# Varying a helical minibinder against a DUF86 protein

Our target was a bacterial DUF86 domain-containing protein. The surface covered by the binder had two parts: a helical face, where hydrophobic side chains lay among charged ones, and a neighbouring loop bearing a tyrosine and a phenylalanine.

Target sequence: MPPSEKDRVRLHHMMDACRKALFFASDKTREDLENDELLALALVRLLEVIGEASKGTSEELRARCPMIKWRALAGTRDRLIHGYFDVDLDIVWKIVSVDLPQLADALADVLKQ

Starting minibinder, 86 residues: SLADAKITNEIQVEALQAYIARPKGSRAQIRGEMVDNRESADSSDERQRELQRFEAAANRKIARAKRLLAIVKRKLAAVRAAIPGQ

Co-folded model of the target and the binder:
Amino acid sequence: MPPSEKDRVRLHHMMDACRKALFFASDKTREDLENDELLALALVRLLEVIGEASKGTSEELRARCPMIKWRALAGTRDRLIHGYFDVDLDIVWKIVSVDLPQLADALADVLKQ
Amino acid sequence: SLADAKITNEIQVEALQAYIARPKGSRAQIRGEMVDNRESADSSDERQRELQRFEAAANRKIARAKRLLAIVKRKLAAVRAAIPGQ
């Protein structure tokens, strides 16, 4: 069953931010996050954009797509920042290098419907 | 390409603006905690100095982010000027 038009808008926002994050991280390493502040900040912002867009999806869509970790996406900001303003670069790197390629594939499959 | 550079710089500006907002919010929270500590029956000079250090760190992060933002904004303006019709 295809997603509603409102859900498709949210899914496209998530995919756009996801592809941008993968673009910024291409040919990068975990060490680059420590040595390139603009890279790290851009990735953090894009991950937050993905999380915010995910909150706009319907419960119907989320129930049909259990392969997407909706609660983790919605809680992205809280996962990335410790204390008052410290960014957890290990979590940023794990999400970008492992989770985002999987999310991009899942979003592509859902958007084909 | 110039189009790719434009998109990259636009995301960097957005990221720096969002980044500045976080330390500003944390600074407000820290200032509130300093007031609470001063007014507490269990007031602690050690806790007050710790909160002052966090406030100073937030101020440094905000100042650095503003300097980077100015740099990226200048790069974005140059890229836009190089694209016809921008």

The binder's first helix ran past target Phe24, Leu38, Leu41 and Arg45 and reached the loop at Tyr84. Its second helix met target Glu37, Tyr84 and Phe85.

Every structure here was computed, and every verdict came from a prediction about the interface, with no affinity measured. Each candidate carried one mutation and was compared with the working design, meaning the best sequence up to that point.

## 1. Glu14Asp

We began in the binder's first helix, where Glu14 lay against target Arg45 and formed a salt bridge with it. Glu14Asp shortened the side chain by one methylene group.

The mutation was predicted to stabilize the complex, and it entered the working design. Asp14 kept both the packing and the salt bridge, so the contacts alone did not explain the gain. Perhaps the shorter acid had less flexibility to lose on pairing.

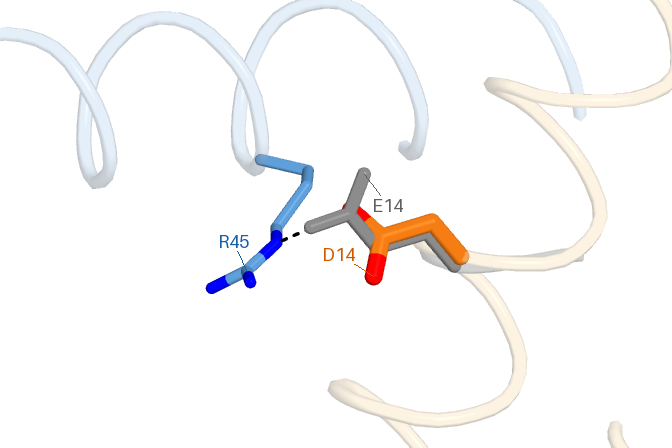
Glu14Asp is shown with the old side chain in gray, the new one in orange and target Arg45 in blue. Dashes in these pictures mark polar contacts in a single prediction; the description keeps to bonds found in a majority of the models.

## 2. Asp14Pro

Asp14Pro put a proline in place of the aspartate paired with target Arg45. Expected affinity fell sharply, and Asp14 stayed.

Pro14 only grazed the arginine, and binder Ala15 lost contact with target Leu41. The missing salt bridge probably mattered, and proline, which has no backbone amide hydrogen, may also have disturbed the helix.

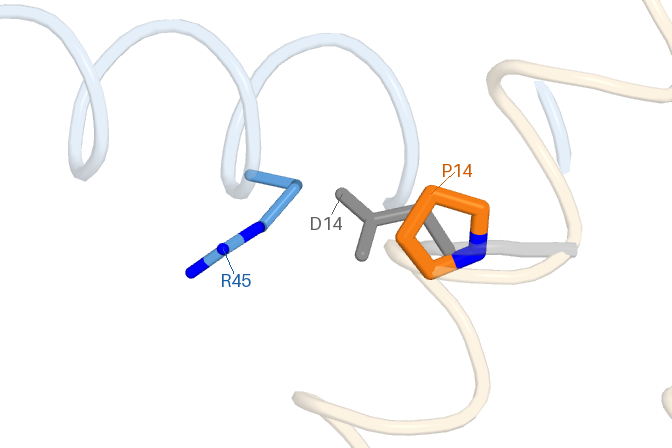
Asp14Pro is shown beside target Arg45.

## 3. Ala15Trp

Next door, binder Ala15 rested against target Leu41 and Arg45. Ala15Trp exchanged its methyl group for an indole ring.

This was predicted to destabilize the complex severely, and the alanine was retained. No reliable binding arrangement emerged, so there were no new contacts to interpret. A reasonable inference was that the helix lay too close to the target here to admit tryptophan.

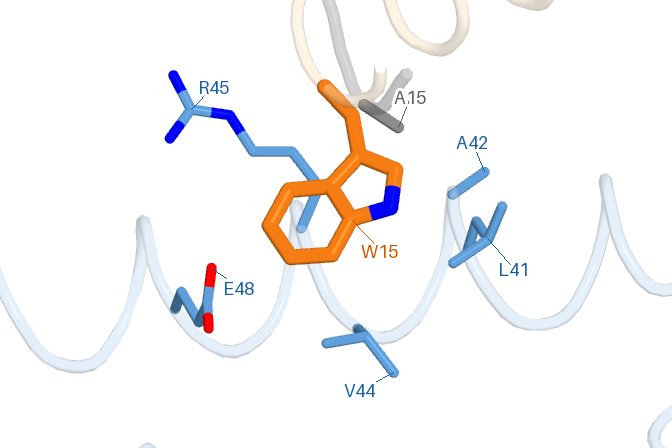
Ala15Trp appears with target Leu41, Ala42, Val44, Arg45 and Glu48.

## 4. Thr8Trp

Thr8Trp placed a tryptophan early in the first helix, where threonine touched target Phe24. Affinity was expected to stay about the same, and the mutation was not kept.

Trp8 reached target Leu39 and Ala42 as well as Phe24. Binder Ile7 also met Phe24, and binder Gln12 gained a hydrogen bond to the backbone of target Leu38, while binder Val72 lost touch with that leucine. There seemed to be room for bulk here, but no net reward.

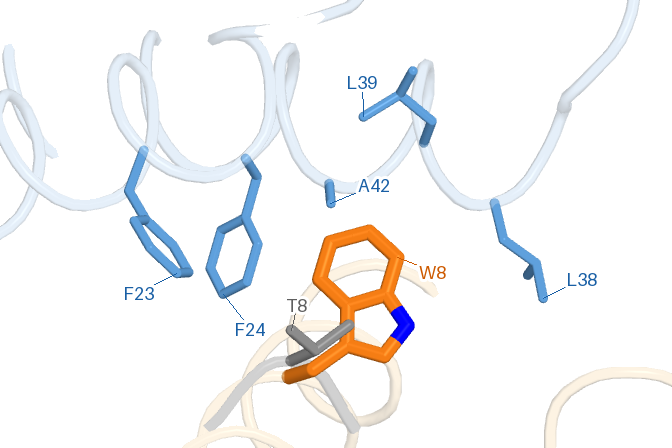
Thr8Trp is drawn among target Phe23, Phe24, Leu38, Leu39 and Ala42.

## 5. Ile11Val

One helical turn along, binder Ile11 sat against target Lys20, Phe24 and Leu46. Ile11Val removed one carbon while preserving the branched shape.

The change was expected to enhance affinity, and it joined Asp14 in the working design. Val11 held on to Phe24 and Leu46 and traded Lys20 for target Ala42, while binder Val72 lost its contact with target Leu38. The smaller side chain may have settled more comfortably into this hydrophobic patch.

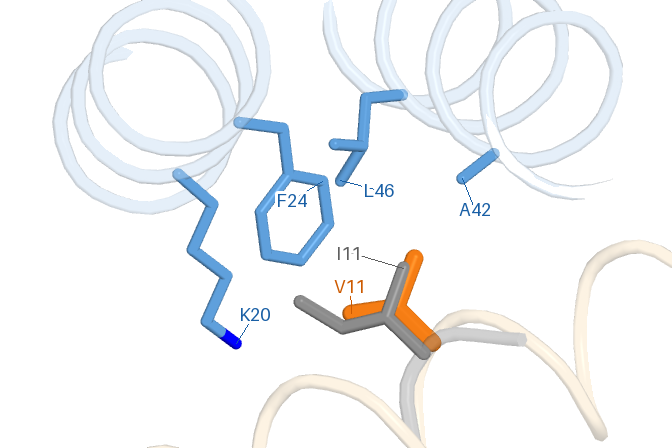
Ile11Val is shown with target Lys20, Phe24, Ala42 and Leu46.

## 6. Ala57Glu

Over in the second helix, Ala57 had no consistent target contact in the working design. Ala57Glu gave it length and a negative charge.

Predicted stability hardly moved, so the alanine remained. Glu57 lay against target Phe85 but also came near target Asp86. Added packing and repulsion between the acids may have cancelled out.

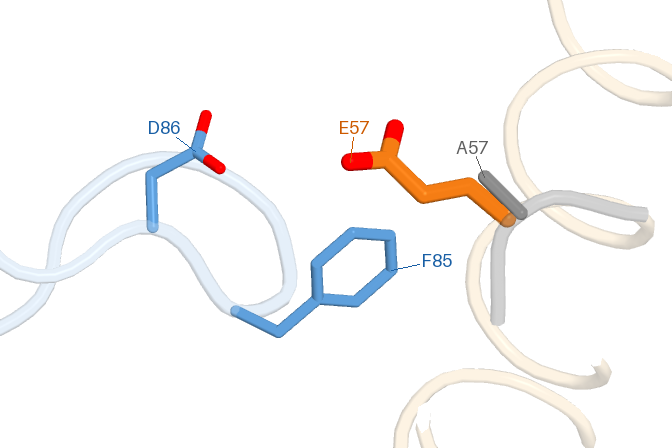
Ala57Glu appears beside target Phe85 and Asp86.

## 7. Arg47Met

Arg47, also in the binder's second helix, only brushed target Tyr84. Arg47Met replaced it with a flexible, uncharged side chain.

This left expected affinity essentially unchanged and was not carried forward. Met47 found no lasting partner on the target, and binder Gln29 and Glu33 lost their contacts with Tyr84, including the hydrogen bond from Glu33. Those interactions apparently counted for little in this candidate.

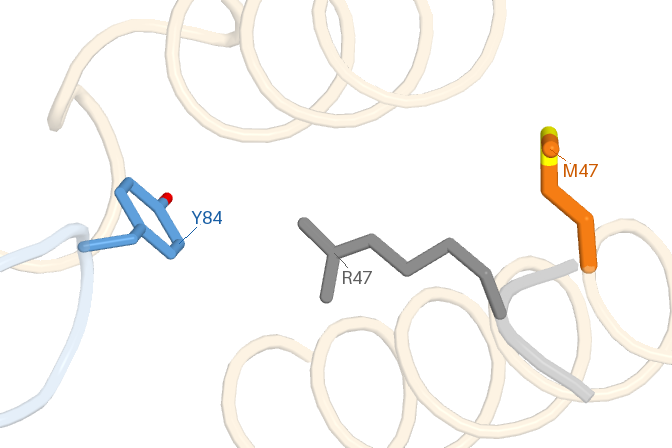
Arg47Met is drawn with target Tyr84.

## 8. Asp14Pro

Asp14Pro came up again, now with Val11 in the binder, and again replaced the acid bridging to target Arg45. The complex was predicted to be strongly destabilized, and the working design kept its aspartate.

Proline made only glancing contact with the arginine. This time binder Ala18 also parted from Arg45, and binder Ile7 from target Lys20. The secondary losses differed from before, which pointed to the lost charge pair or a strained helix as the shared cause.

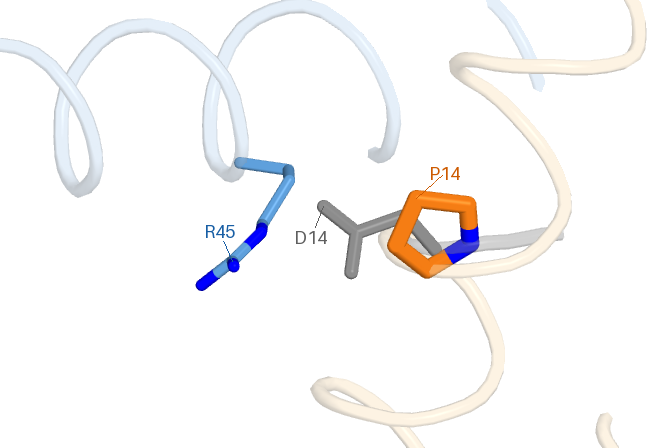
Asp14Pro appears next to target Arg45.

## 9. Arg22Ile

Binder Arg22, in the first helix, leaned on Ile81 of the target's loop and lay near the like charge of target Arg77. Arg22Ile made it shorter and hydrophobic.

The mutation was expected to reduce affinity greatly and was dropped. Yet Ile22 touched both Ile81 and target Phe85, while binder Ala57 gained contact with Phe85 and binder Val72 with target Leu38. These contacts did not account for the loss.

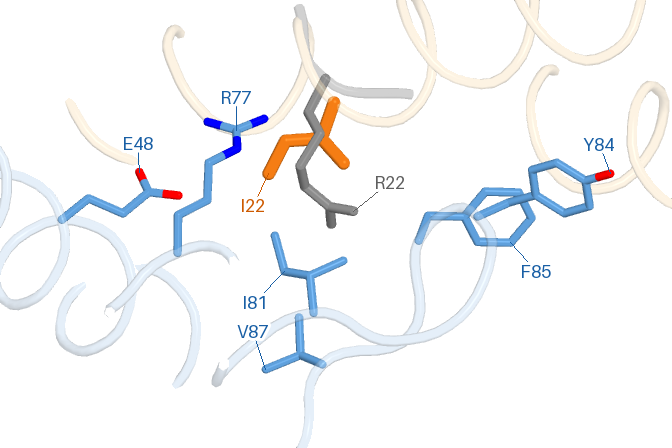
Arg22Ile is shown among target Glu48, Arg77, Ile81, Tyr84, Phe85 and Val87.

## 10. Arg47Ile

Arg47Ile returned us to the second-helix arginine that skimmed target Tyr84, this time with a branched replacement. It was predicted neither to stabilize nor to destabilize the complex appreciably, and Arg47 stayed.

Ile47 had no persistent target contact, though binder Val72 picked up target Leu38. Together with the methionine result, this suggested that position 47 lay at the fringe of the interface.

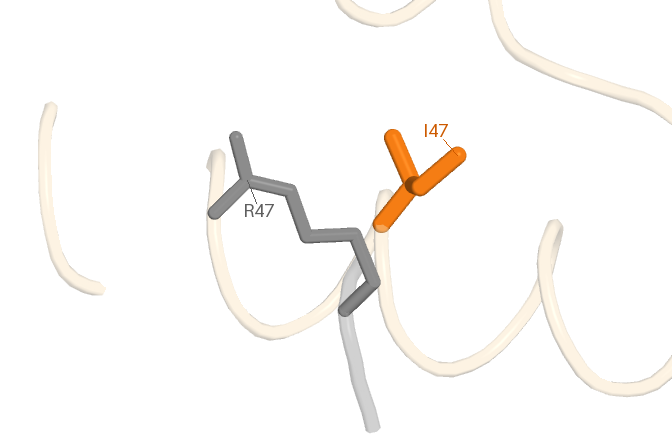
Arg47Ile is shown with the old binder overlaid on the new pose and no target residue near enough to draw.

## 11. Thr8Ile

With Thr8Ile, the first-helix threonine against target Phe24 became fully hydrophobic. No real change in affinity was expected, and the working design stood.

Ile8 touched target Phe23 in addition to Phe24. As with tryptophan, wider contact brought no advantage, so threonine probably supplied what this position needed.

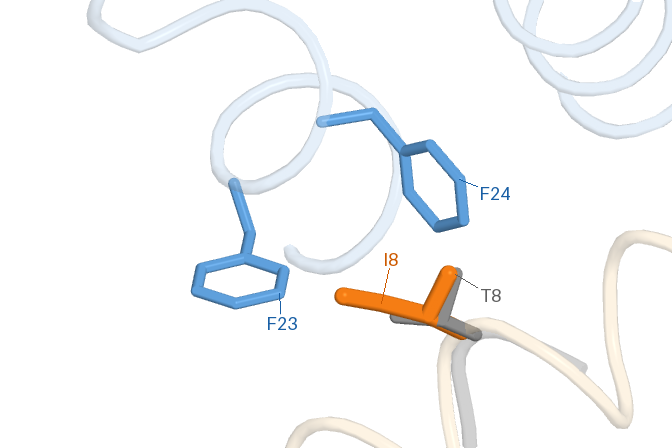
Thr8Ile is drawn beside target Phe23 and Phe24.

## 12. Leu16Phe

Leu16, in the binder's first helix, nestled against target Leu38. Leu16Phe substituted an aromatic ring.

A large destabilization was predicted, and the leucine was kept. Phe16 contacted target Leu38 and Leu41, and binder Ala57 and Val72 gained target Phe85 and Leu38, respectively. Along the first helix, however, Val11 lost target Ala42, Gln12 lost Leu38 and Ala15 lost Leu41. The rigid ring may have propped its neighbours away from the surface.

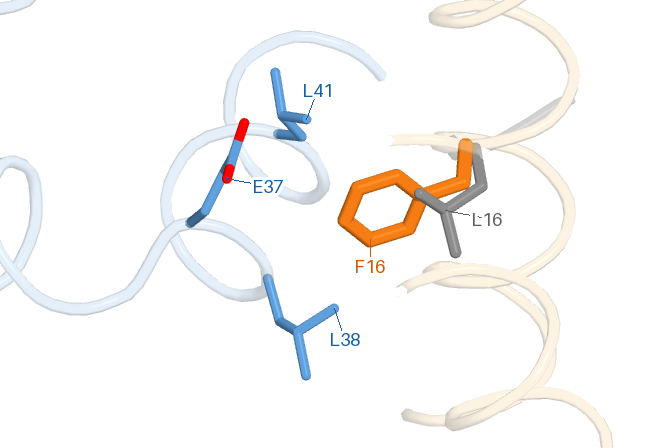
Leu16Phe appears with target Glu37, Leu38 and Leu41.

## 13. Phe54Lys

In the second helix, binder Phe54 lay against target Tyr84. Phe54Lys swapped its ring for a flexible, positively charged chain.

The candidate was expected to bind about as well as the working design and was not adopted. Lys54 made no steady contact with the target, and binder Glu33 stopped packing against Tyr84. This aromatic pairing therefore seemed dispensable.

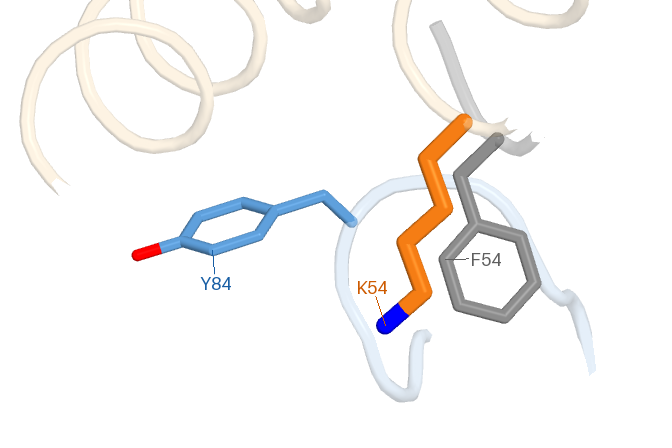
Phe54Lys is shown with target Tyr84.

## 14. Asp14Tyr

Asp14Tyr put a large polar aromatic where the first helix formed its salt bridge with target Arg45. This was expected to reduce affinity steeply, so Asp14 remained.

Tyr14 hydrogen-bonded to Arg45 and lay against both it and target Val49. Meanwhile binder Ile7, Val11 and Ala15 lost target Lys20, Ala42 and Leu41, respectively. A neutral hydrogen bond was probably a poor substitute for the charge pair, and the ring may have displaced the helix.

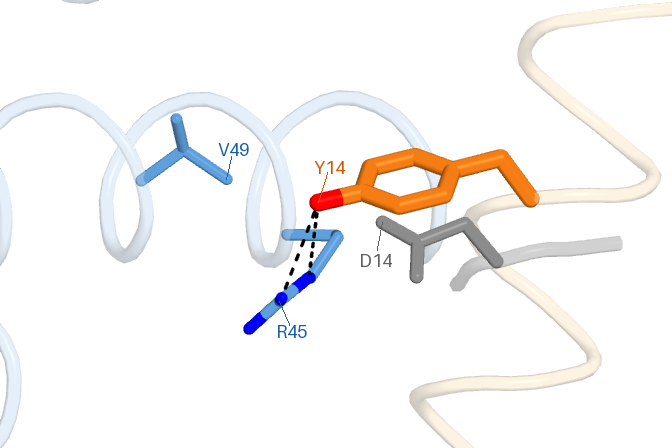
Asp14Tyr is drawn with target Arg45 and Val49.

## 15. Ser26Thr

Further along the first helix, Ser26 hydrogen-bonded to the backbone of target Tyr84 and touched target Phe85. Ser26Thr added a methyl group beside the hydroxyl.

The mutation was predicted to destabilize the complex and was set aside. Thr26 touched both aromatic residues but lacked the hydrogen bond. Binder Gln29 and Glu33 also lost their packing against Tyr84, as did binder Ile7 against target Lys20. The methyl may have kept the hydroxyl from approaching the backbone properly.

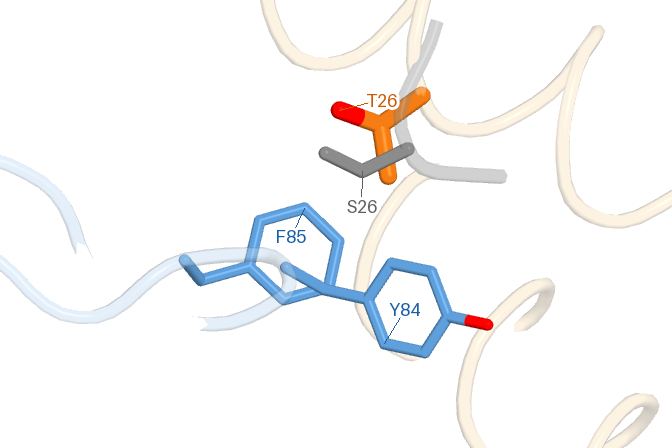
Ser26Thr appears beside target Tyr84 and Phe85.

## 16. Val11Ala

Val11Ala trimmed the first-helix residue that sat among target Phe24, Ala42 and Leu46. Expected affinity went down, and the valine stayed.

Ala11 reached only Phe24, while binder Ile7 lost target Lys20 and binder Thr8 lost Phe24. With isoleucine and alanine both behind valine, this patch appeared to prefer an intermediate size.

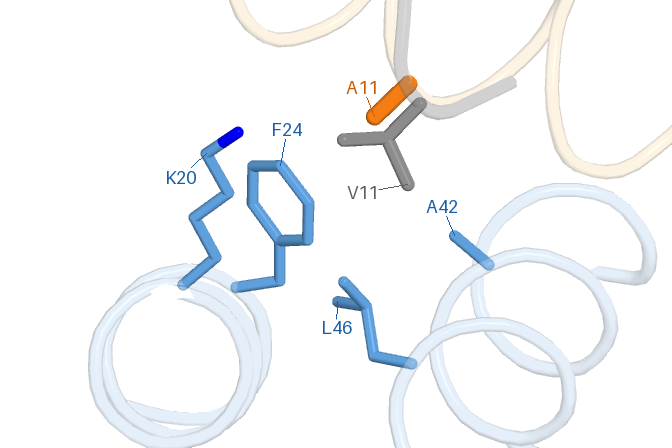
Val11Ala is shown among target Lys20, Phe24, Ala42 and Leu46.

## 17. Leu16Arg

Leu16Arg brought a long, charged side chain to the first-helix position facing target Leu38. It was predicted to destabilize the complex heavily and was not kept.

The modelled arrangement was too uncertain to yield contacts. Placing a charge against a hydrophobic surface was a plausible cost, and the phenylalanine result suggested that shape mattered here too.

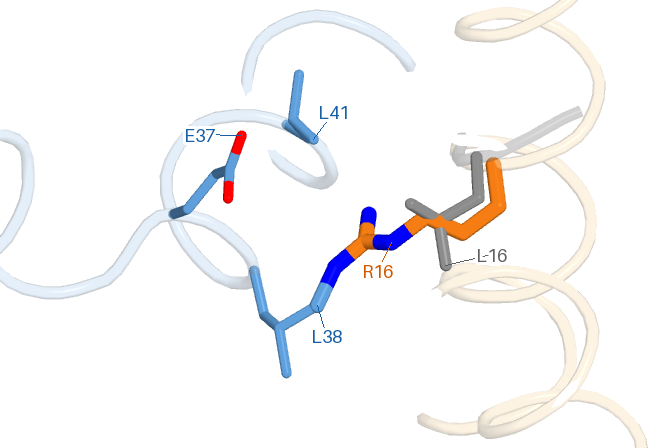
Leu16Arg is drawn with target Glu37, Leu38 and Leu41.

## 18. Pro23Leu

Binder Pro23 sat within the first helix and touched target Phe85. Pro23Leu replaced its ring with a branched hydrophobic side chain.

This was expected to enhance affinity greatly, and it became part of the working design. Leu23 still lay against Phe85, and binder Ala57 now did too. Leucine may have allowed more regular hydrogen bonding within the helix while fitting the aromatic ring better, although this candidate could not separate those effects.

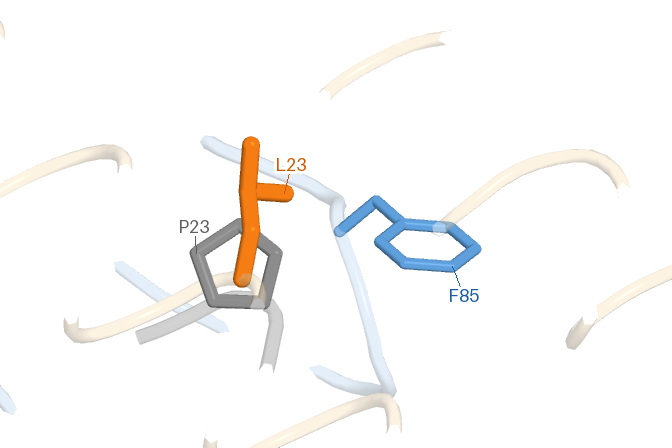
Pro23Leu appears next to target Phe85.

## The final design and what the target wanted

The best design overall carried Ile11Val/Glu14Asp/Pro23Leu. Its interface was modelled with confidence, and its complex was predicted to be far more stable than the starting one.

Final sequence: SLADAKITNEVQVDALQAYIARLKGSRAQIRGEMVDNRESADSSDERQRELQRFEAAANRKIARAKRLLAIVKRKLAAVRAAIPGQ

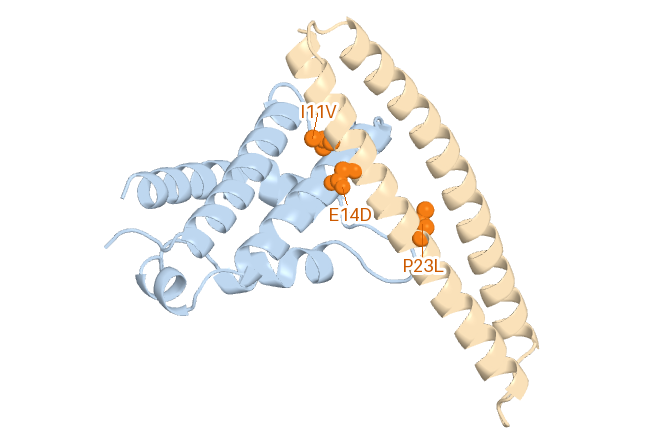
The whole final complex is shown with the target in pale blue, the binder in pale orange and the side chains that differ from the start as orange spheres.

On the target's helical face, the predictions favored closely sized side chains along the binder's first helix. That meant valine at 11 for target Phe24, Ala42 and Leu46, and an acid at 14, preferably aspartate, for target Arg45. It also meant a small alanine at 15 against target Leu41 and Arg45, and leucine at 16 against target Leu38.

At the target's loop, they favored binder arginine at 22 beside Ile81, leucine at 23 on Phe85, and serine at 26 bonded to the backbone of Tyr84. Binder positions 8, 47, 54 and 57 tolerated the replacements tried without benefiting from them.

The predictions argued against proline at helical positions 14 and 23, the aromatic replacements tried at 14, 15 and 16, and arginine at 16. They also disfavored alanine at 11, isoleucine at 22 and threonine at 26. Overall, they favored a close fit and well-placed polar partners over simply touching more of the target.